# Designing a nanobody against a DjlA N-terminal domain-containing protein

The target is a co-chaperone DjlA N-terminal domain-containing protein from Bradymonadaceae.

Target sequence: MFTYHLSYEEKEALLKLVGFLAQSDQDVSPEERKFVLDLAHDLNVSSEGAFDDLDGQNLESLCDAFQRDSAKRVAIVELVDLALADHEYFAEEKAAVRDVAEVMGISDDEVAKIEDWVARGQKWHEEGHRLLGLVGDQKVDV

Starting nanobody, numbered sequentially like the target: QVQLQESGGGLVQPGGSLRLSCAASGTDSSFYFMGWYRQAPGKERELVASISRSGRQEYAESVEGRFTISRDNVKNTLYLQMNSLKPEDTAMYYCRDRGSNSWGQGTQVTVSS

This is the structural model for those sequences.
């Protein structure tokens, strides 16, 4: 979506951040691993060490890779988009997005605007699929 | 490094109250993004309540209005006040430093029906 505004290093940092946030307990599920690997493919970055780097990392150090204001906001948009992918925004995902935003210095009001914008965009995209007769098994060739 | 130790669990009747505590040691900087999680037998661990560096709080829908997270930054202690307890609140409760992905060992809460 907007990841083309990110440098390669910022894309790698985004992947590591997603991997860090995806940990719901001490074990990484097959579904969480697949999710991170799919993201690495979409970003065209290496998935090497995405989960192996979790030891000794913390939220603040992972967010340091994002120095430009636009890069920070792109990262938040991508995190919100990932968290809303199944149309549910659980407390853990919401807390994770808001923690990242707090570290990056992005206000709760700005995050709320991004959350609303992403949710409306997903609804708009769904409406587009209905208009094209693609309800159910979605195929996106373009 | 952060080390976390939970206490305050126990057996309580439905409608009762418990207060959980989580003592943190090691560093103040790791006490910024904290949370309480729970895991019932055969279920996945879930976030119950979180508190951020600025004090922003989030609650699971199932506990909102009954549970209150709080923090004492002087004592480096996280609290969970649990009121109006229900049998479905029975679980192992864990303290987590979300900023470093550090977990405590857990304290058992059992609400008898």
């Amino acid at each position: 979506m907007f990841t083309y505004h990110l440098s390669y290093e910022e894309k790698e940092a985004l992947l590591k951040l997603v991997g860090f946030l995806a940990q719901s307990d001490q074990d990484v599920s097959p579904e969480e691993r697949k999710f991170v690997l799919d993201l690495a493919h979409d970003l065209n970055v290496s998935s090497e060490g995405a989960f192996d780097d979790l030891d000794g990392q913390n939220l603040e150090s992972l967010c340091d890779a994002f120095q430009r204001d636009s890069a920070k906001r792109v990262a938040i948009v991508e995190l919100v988009d990932l968290a809303l992918a199944d149309h549910e925004y659980f407390a853990e995902e919401k807390a994770a997005v808001r923690d990242v935003a707090e570290v990056m210095g992005i206000s709760d009001d700005e995050v709320a605007k991004i959350e609303d914008w992403v949710a409306r965009g997903q609804k708009w995209h769904e409406e587009g699929h209905r208009l094209l007769g693609l309800v159910g098994d979605q195929k996106v060739d373009v | 490094q952060v080390q976390l130790q939970e206490s305050g669990g126990g057996l309580v009747q439905p409608g009762g109250s418990l207060r959980l505590s989580c003592a943190a040691s090691g560093t103040d900087s790791s006490f910024y993004f904290m949370g309480w999680y729970r895991q019932a037998p055969g279920k996945e661990r879930e976030l119950v309540a979180s508190i951020s560096r600025s004090g922003r709080q989030e609650y699971a829908e199932s506990v909102e209005g009954r549970f209150t997270i709080s923090r004492d930054n002087v004592k480096n202690t996280l609290y969970l006040q649990m009121n109006s307890l229900k049998p479905e609140d029975t679980a192992m409760y864990y303290c987590r430093d979300r900023g470093s992905n550090s977990w405590g060992q857990g304290t058992q809460v059992t609400v008898s029906s």

Every structure and every verdict on binding here comes from computation, not from experiment.

## S52->D

What happens if the nanobody's S52, in CDR2, becomes aspartate? Predicted affinity falls. The serine hydrogen-bonds to target E102, whereas aspartate loses that bond and sets one negative charge beside another, which probably explains the drop. Nearby, binder R56 also loses its hold on target R98 and D99. The starting design remains the incumbent, the best so far.

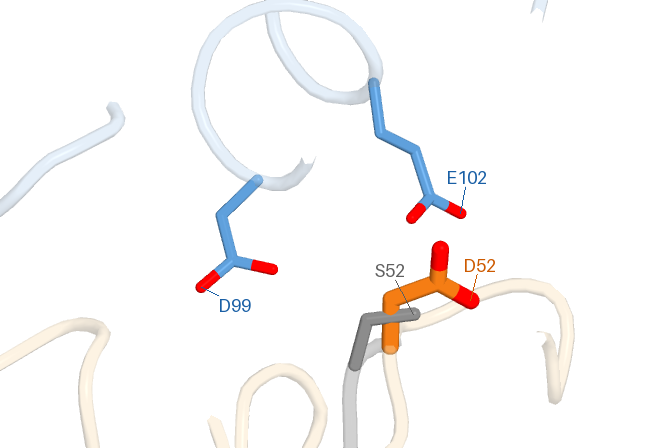
S52->D beside target D99 and E102, with the old side chain gray, the new one orange and target residues blue. Only one of the repeated predictions is pictured each time, with dashes for its possible hydrogen bonds; the text follows the consensus of the predictions, so the two can differ.

## S54->H

How does histidine fare two positions along CDR2? It is predicted to diminish binding sharply. Binder S54 hydrogen-bonds to target E102 through both backbone and side chain, and the variant yields no reliable docked structure. A ring may simply be too bulky for this close fit, so serine stays.

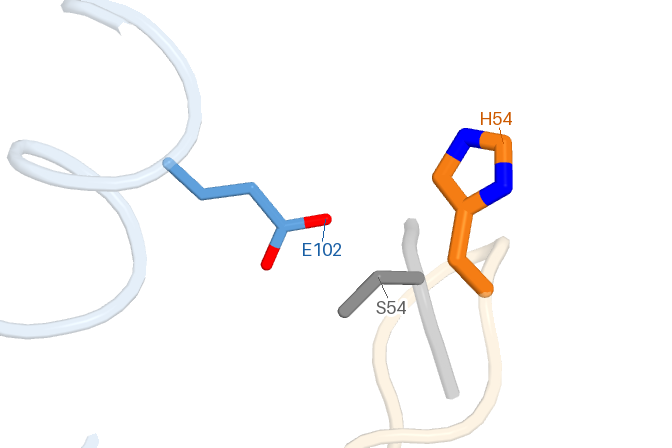
S54->H laid onto the earlier design's pose, with target E102.

## S100->Y

Would tyrosine in place of the binder's S100, in CDR3, make a difference? Predicted affinity rises, and this design becomes the incumbent. Serine only grazes target F20, Q57 and N58, while tyrosine rests against N58. The added contact is modest, though, and does not establish the cause of the gain.

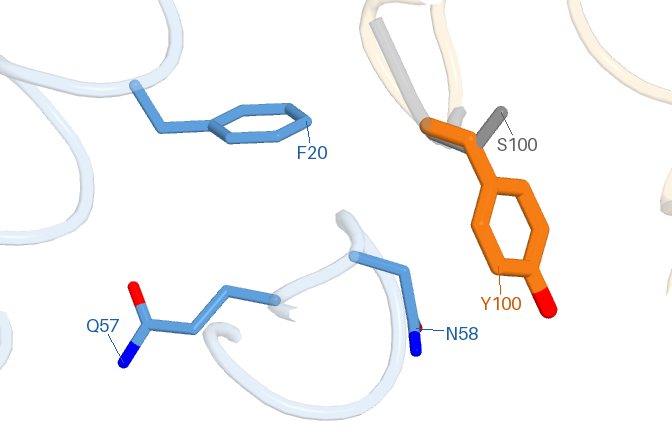
S100->Y with target F20, Q57 and N58.

## Y100->F

What if that tyrosine loses its hydroxyl? Predicted binding is essentially unchanged. Phenylalanine lies against target N58 just as tyrosine does, suggesting that the hydroxyl adds little. Binder Y37 slips away from target E92 at no evident net cost. The incumbent keeps Y100.

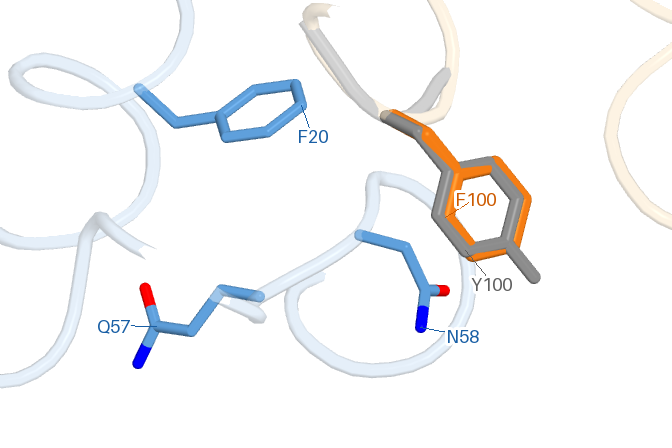
Y100->F with target F20, Q57 and N58.

## Y100->E

And if an acid replaces the ring altogether? Again, predicted affinity holds steady. Glutamate merely brushes target F20, Q57 and N58, while binder N101 trades its hydrogen bond to the target's F20 backbone for one to Q23. Close contact with N58 thus seems dispensable, leaving tyrosine's advantage over serine unexplained. Y100 stays.

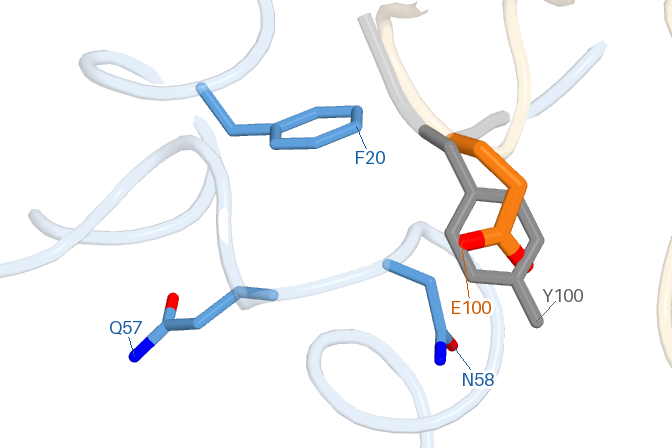
Y100->E with target F20, Q57 and N58.

## Y32->I

What does isoleucine do in place of the binder's Y32, in CDR1? It is expected neither to help nor to hurt. Both side chains only skim target E60, so there is probably little to gain or lose at this edge. Binder W103 picks up contact with target D25, but the swap is not kept.

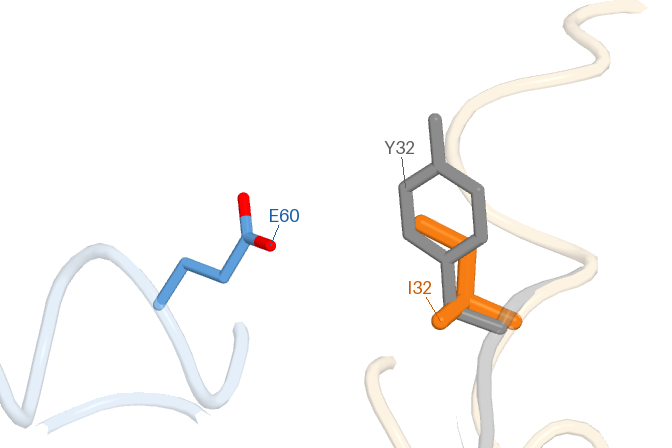
Y32->I with target E60.

## F33->D, S50->K, E58->F and R98->H

What follows from changing CDR1, CDR2 and CDR3 in a single step? The result is a far poorer predicted binder, with no dependable pose, and the incumbent stands. In it, binder F33 lies against target L59, D99, E102 and V103, and binder R98 forms a salt bridge with target D99. Binder S50 lightly touches target A95, and binder E58 grazes K94 and A95.

Aspartate at 33 would put negative charge beside target acids, and histidine at 98 would probably lose the salt bridge. Either could be damaging, but the blame cannot be divided among four simultaneous swaps.

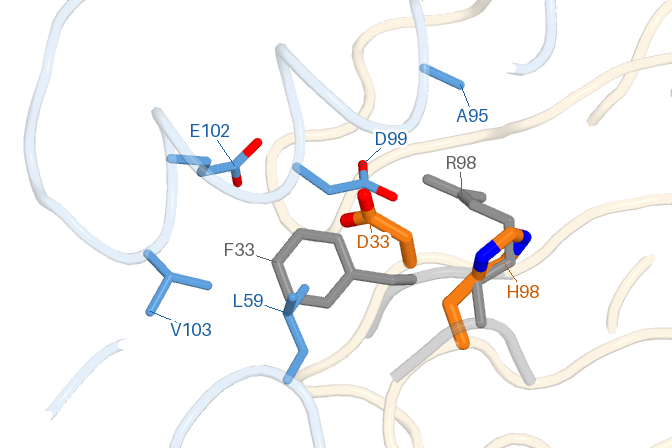
F33->D and R98->H laid onto the earlier design's pose, with target L59, A95, D99, E102 and V103.

## G99->L

What comes of giving the binder's G99, in CDR3, a leucine side chain? The swap is predicted to boost binding and enters the incumbent. Glycine offers only a backbone hydrogen bond to the backbone of target L59. Leucine keeps that bond and nestles against target N58, L59 and E60, plausibly burying surface that glycine leaves open.

The gain comes despite some losses: binder F33 parts from target L59, and binder R56 gives up its salt bridge with target D99 and sits near the like-charged target R98.

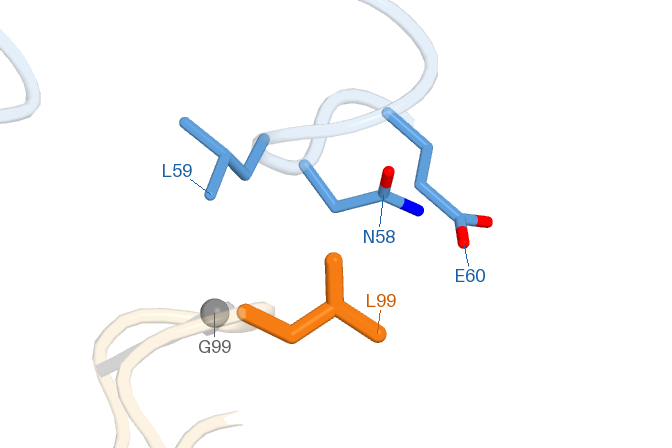
G99->L with target N58, L59 and E60.

## R53->G

How does the design respond when the binder's R53, in CDR2, becomes glycine? This is expected to hurt. The backbone hydrogen bond to target E102 survives, but the salt bridge with target E60 goes, as does binder Y37's hydrogen bond to target E92. Binder R56 regains target D99 and binder R98 bonds to the backbone of target A95, without making up the difference.

The cause need not be the salt bridge itself, since glycine also removes positive charge from an acidic neighborhood and may loosen the loop. R53 stays.

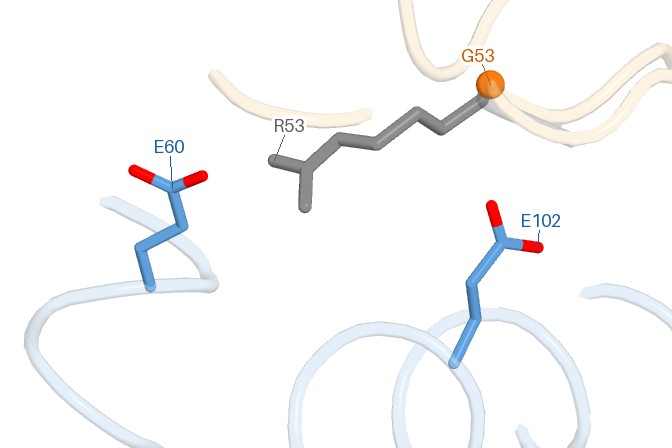
R53->G with target E60 and E102.

## L99->W

What about tryptophan at binder position 99? Predicted affinity falls steeply. Leucine contacts target N58, L59 and E60, whereas tryptophan lies against E60 and V103 and loses the backbone bond to L59. Binder Y100 also leaves target N58, and binder Y37 loses its hydrogen bond to target E92, although binder R56 recovers target D99. The large ring seems to push CDR3 out of place, and leucine is retained.

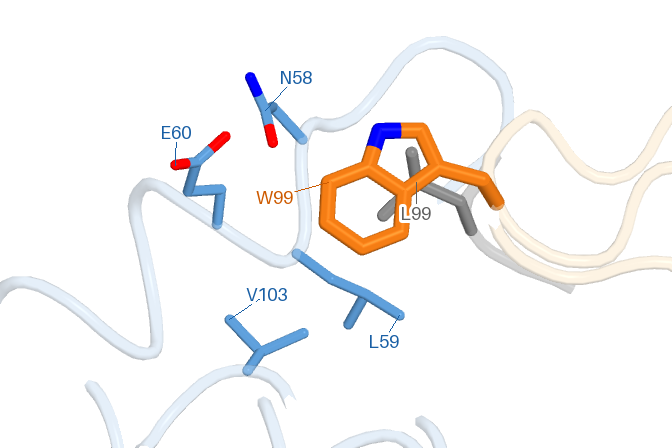
L99->W with target N58, L59, E60 and V103.

## R53->K, S54->A, R56->K and Y100->R

Where do three CDR2 swaps and an arginine in CDR3 lead? Together they are predicted to diminish binding greatly, and no trustworthy complex emerges. In the incumbent, binder R53 pairs with target E60, S54 bonds to target E102, R56 reaches target R98 and D108, and Y100 leans on target N58.

Alanine cannot make serine's side-chain hydrogen bond, and lysine keeps arginine's charge without its broad bonding group. These are possible causes, but none is isolated, and all four swaps are dropped.

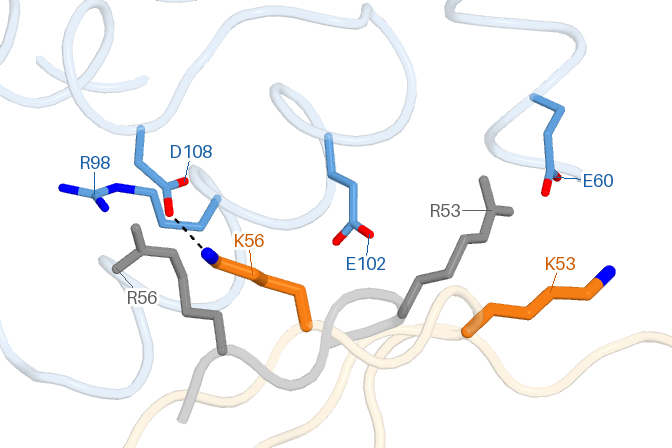
R56->K and R53->K with target E60, R98, E102 and D108.

## S29->L, S30->G, E58->I and R96->K

What about two swaps in CDR1, one in CDR2 and one in CDR3? This combination is a better predicted binder, and all four enter the incumbent. Binder positions 29 and 30 make no lasting target contact before or after. Binder E58 lies against target K94 and A95, and isoleucine extends that contact to A91 and R98. Binder R96 gives up a salt bridge with target E92 and a hydrogen bond to the Q23 backbone, with lysine only brushing Q23. Binder R56 regains its bridge to target D99.

Isoleucine plausibly suits a helical patch made of alanines and the hydrocarbon stems of lysine and arginine. The credit, however, belongs to the set.

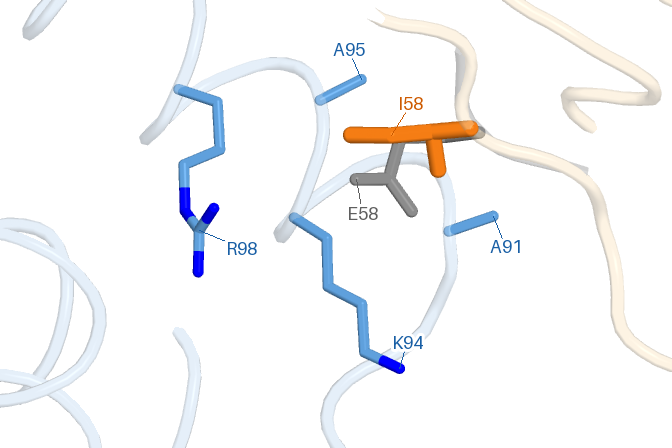
E58->I with target A91, K94, A95 and R98.

## I58->K

How does lysine compare at binder position 58? Predicted affinity drops a long way, and the variant has no convincing pose. Isoleucine covers target A91, K94, A95 and R98. Lysine would bring positive charge close to K94 and R98, so repulsion is a reasonable guess. I58 remains.

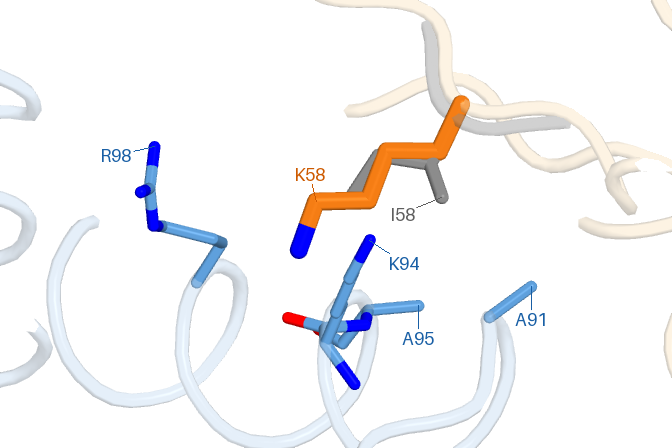
I58->K laid onto the earlier design's pose, with target A91, K94, A95 and R98.

## I58->W

And tryptophan at the same place? It too is expected to hurt badly. With no credible complex to inspect, we can only infer that the ring is too large for the space isoleucine occupies against target A91 and A95. Being hydrophobic is apparently not enough, and the incumbent keeps I58.

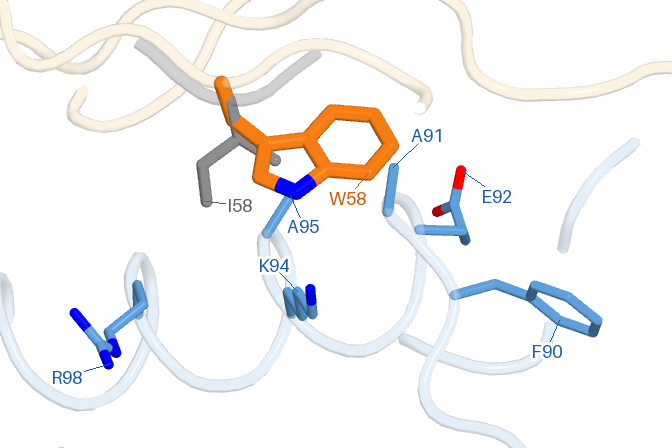
I58->W laid onto the earlier design's pose, with target F90, A91, E92, K94, A95 and R98.

## S52->T, S54->L, R98->K and L99->I

What happens when CDR2 and CDR3 each take two swaps? The variant is a much poorer predicted binder, lacks a reliable pose and is set aside. In the incumbent, binder S52 and S54 bond to target E102, binder R98 meets target A95 and D99, and binder L99 fits along target N58 through E60.

Three swaps look conservative, yet each alters shape or reach, while leucine at 54 removes a hydroxyl. Which matters most is unresolved.

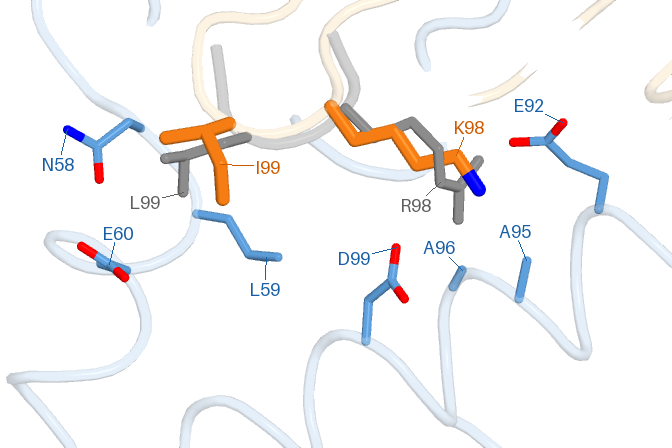
R98->K and L99->I laid onto the earlier design's pose, with target N58, L59, E60, E92, A95, A96 and D99.

## R53->K

What does lysine at binder position 53 do on its own? Predicted binding stays about level, so arginine is kept. Lysine preserves the backbone bond to target E102 but makes no salt bridge with E60. Since glycine also lacks that bridge and does worse, the position may depend more on general positive charge or a less flexible backbone than on the specific pairing.

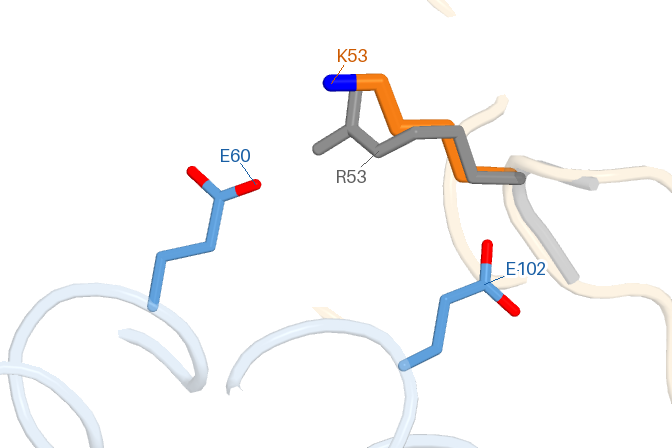
R53->K with target E60 and E102.

## R98->G

What if the binder's R98, in CDR3, becomes glycine? The swap is predicted to diminish binding severely, leaving no dependable docked structure. Arginine lies across target A95 and forms a salt bridge with target D99. Glycine can do neither and may also slacken the loop. This single swap suggests that binder R98 is an anchor, and it stays.

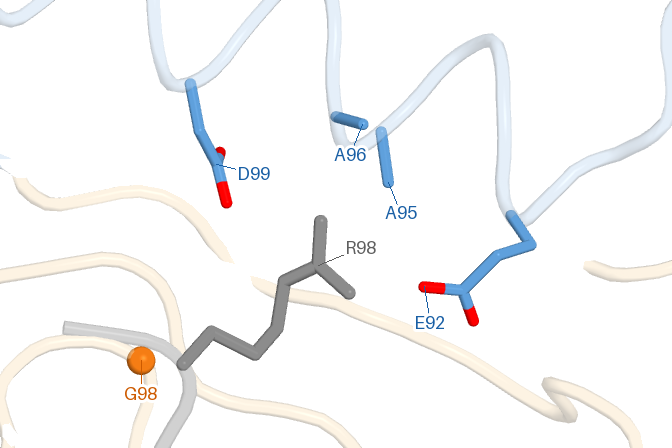
R98->G laid onto the earlier design's pose, with target E92, A95, A96 and D99.

## Y100->T

How does threonine serve at binder position 100? Predicted affinity hardly moves, and the incumbent is unchanged. Tyrosine rests on target N58, whereas threonine only skims F20 and N58. The position appears tolerant, and the contacts do not explain why serine fares worse.

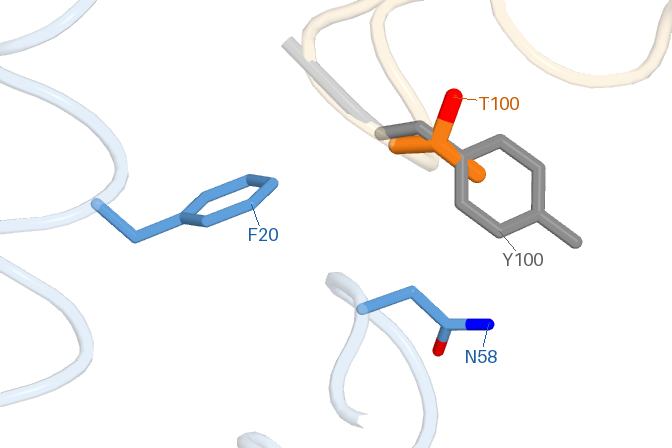
Y100->T with target F20 and N58.

## What the predictions favor

The best design carries S29->L, S30->G, E58->I, R96->K, G99->L and S100->Y. It is a far better predicted binder than the start, and its interface is modelled with confidence.

Final sequence: QVQLQESGGGLVQPGGSLRLSCAASGTDLGFYFMGWYRQAPGKERELVASISRSGRQIYAESVEGRFTISRDNVKNTLYLQMNSLKPEDTAMYYCKDRLYNSWGQGTQVTVSS

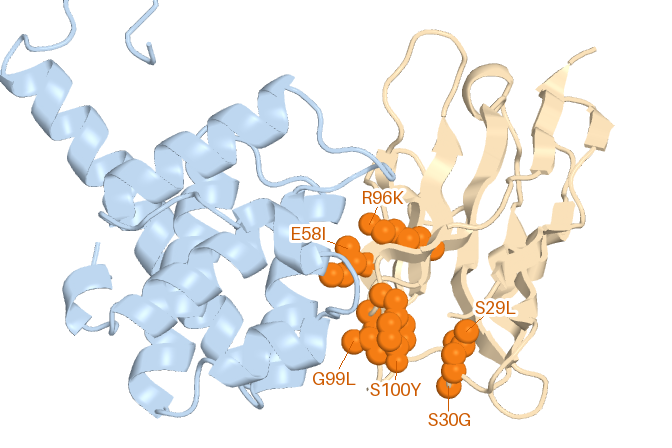
The whole final complex, with the target pale blue, the binder pale orange and side chains that differ from the start as orange spheres.

What does this target want? Around its acidic helical face, the predictions favor hydrogen-bond donors and positive charge. Small serines at binder positions 52 and 54 hold target E102, binder R98 pairs with target D99, and position 53 takes arginine or lysine. Binder R56 bridges to target D99, E102 and D108, and binder F33 lies against target D99, E102 and V103, though neither is tested alone.

They also favor medium-sized hydrophobic side chains at two sites: isoleucine at binder 58, against target A91, K94, A95 and R98, and leucine at binder 99, with its backbone bonded to target L59. Binder Y37, L47, N101 and W103 add untested supporting contacts, while positions 32 and 100 appear to allow some freedom.

The binder changes they argue against are aspartate at 52, histidine at 54, glycine at 53 or 98, lysine at 58, and tryptophan at either 58 or 99.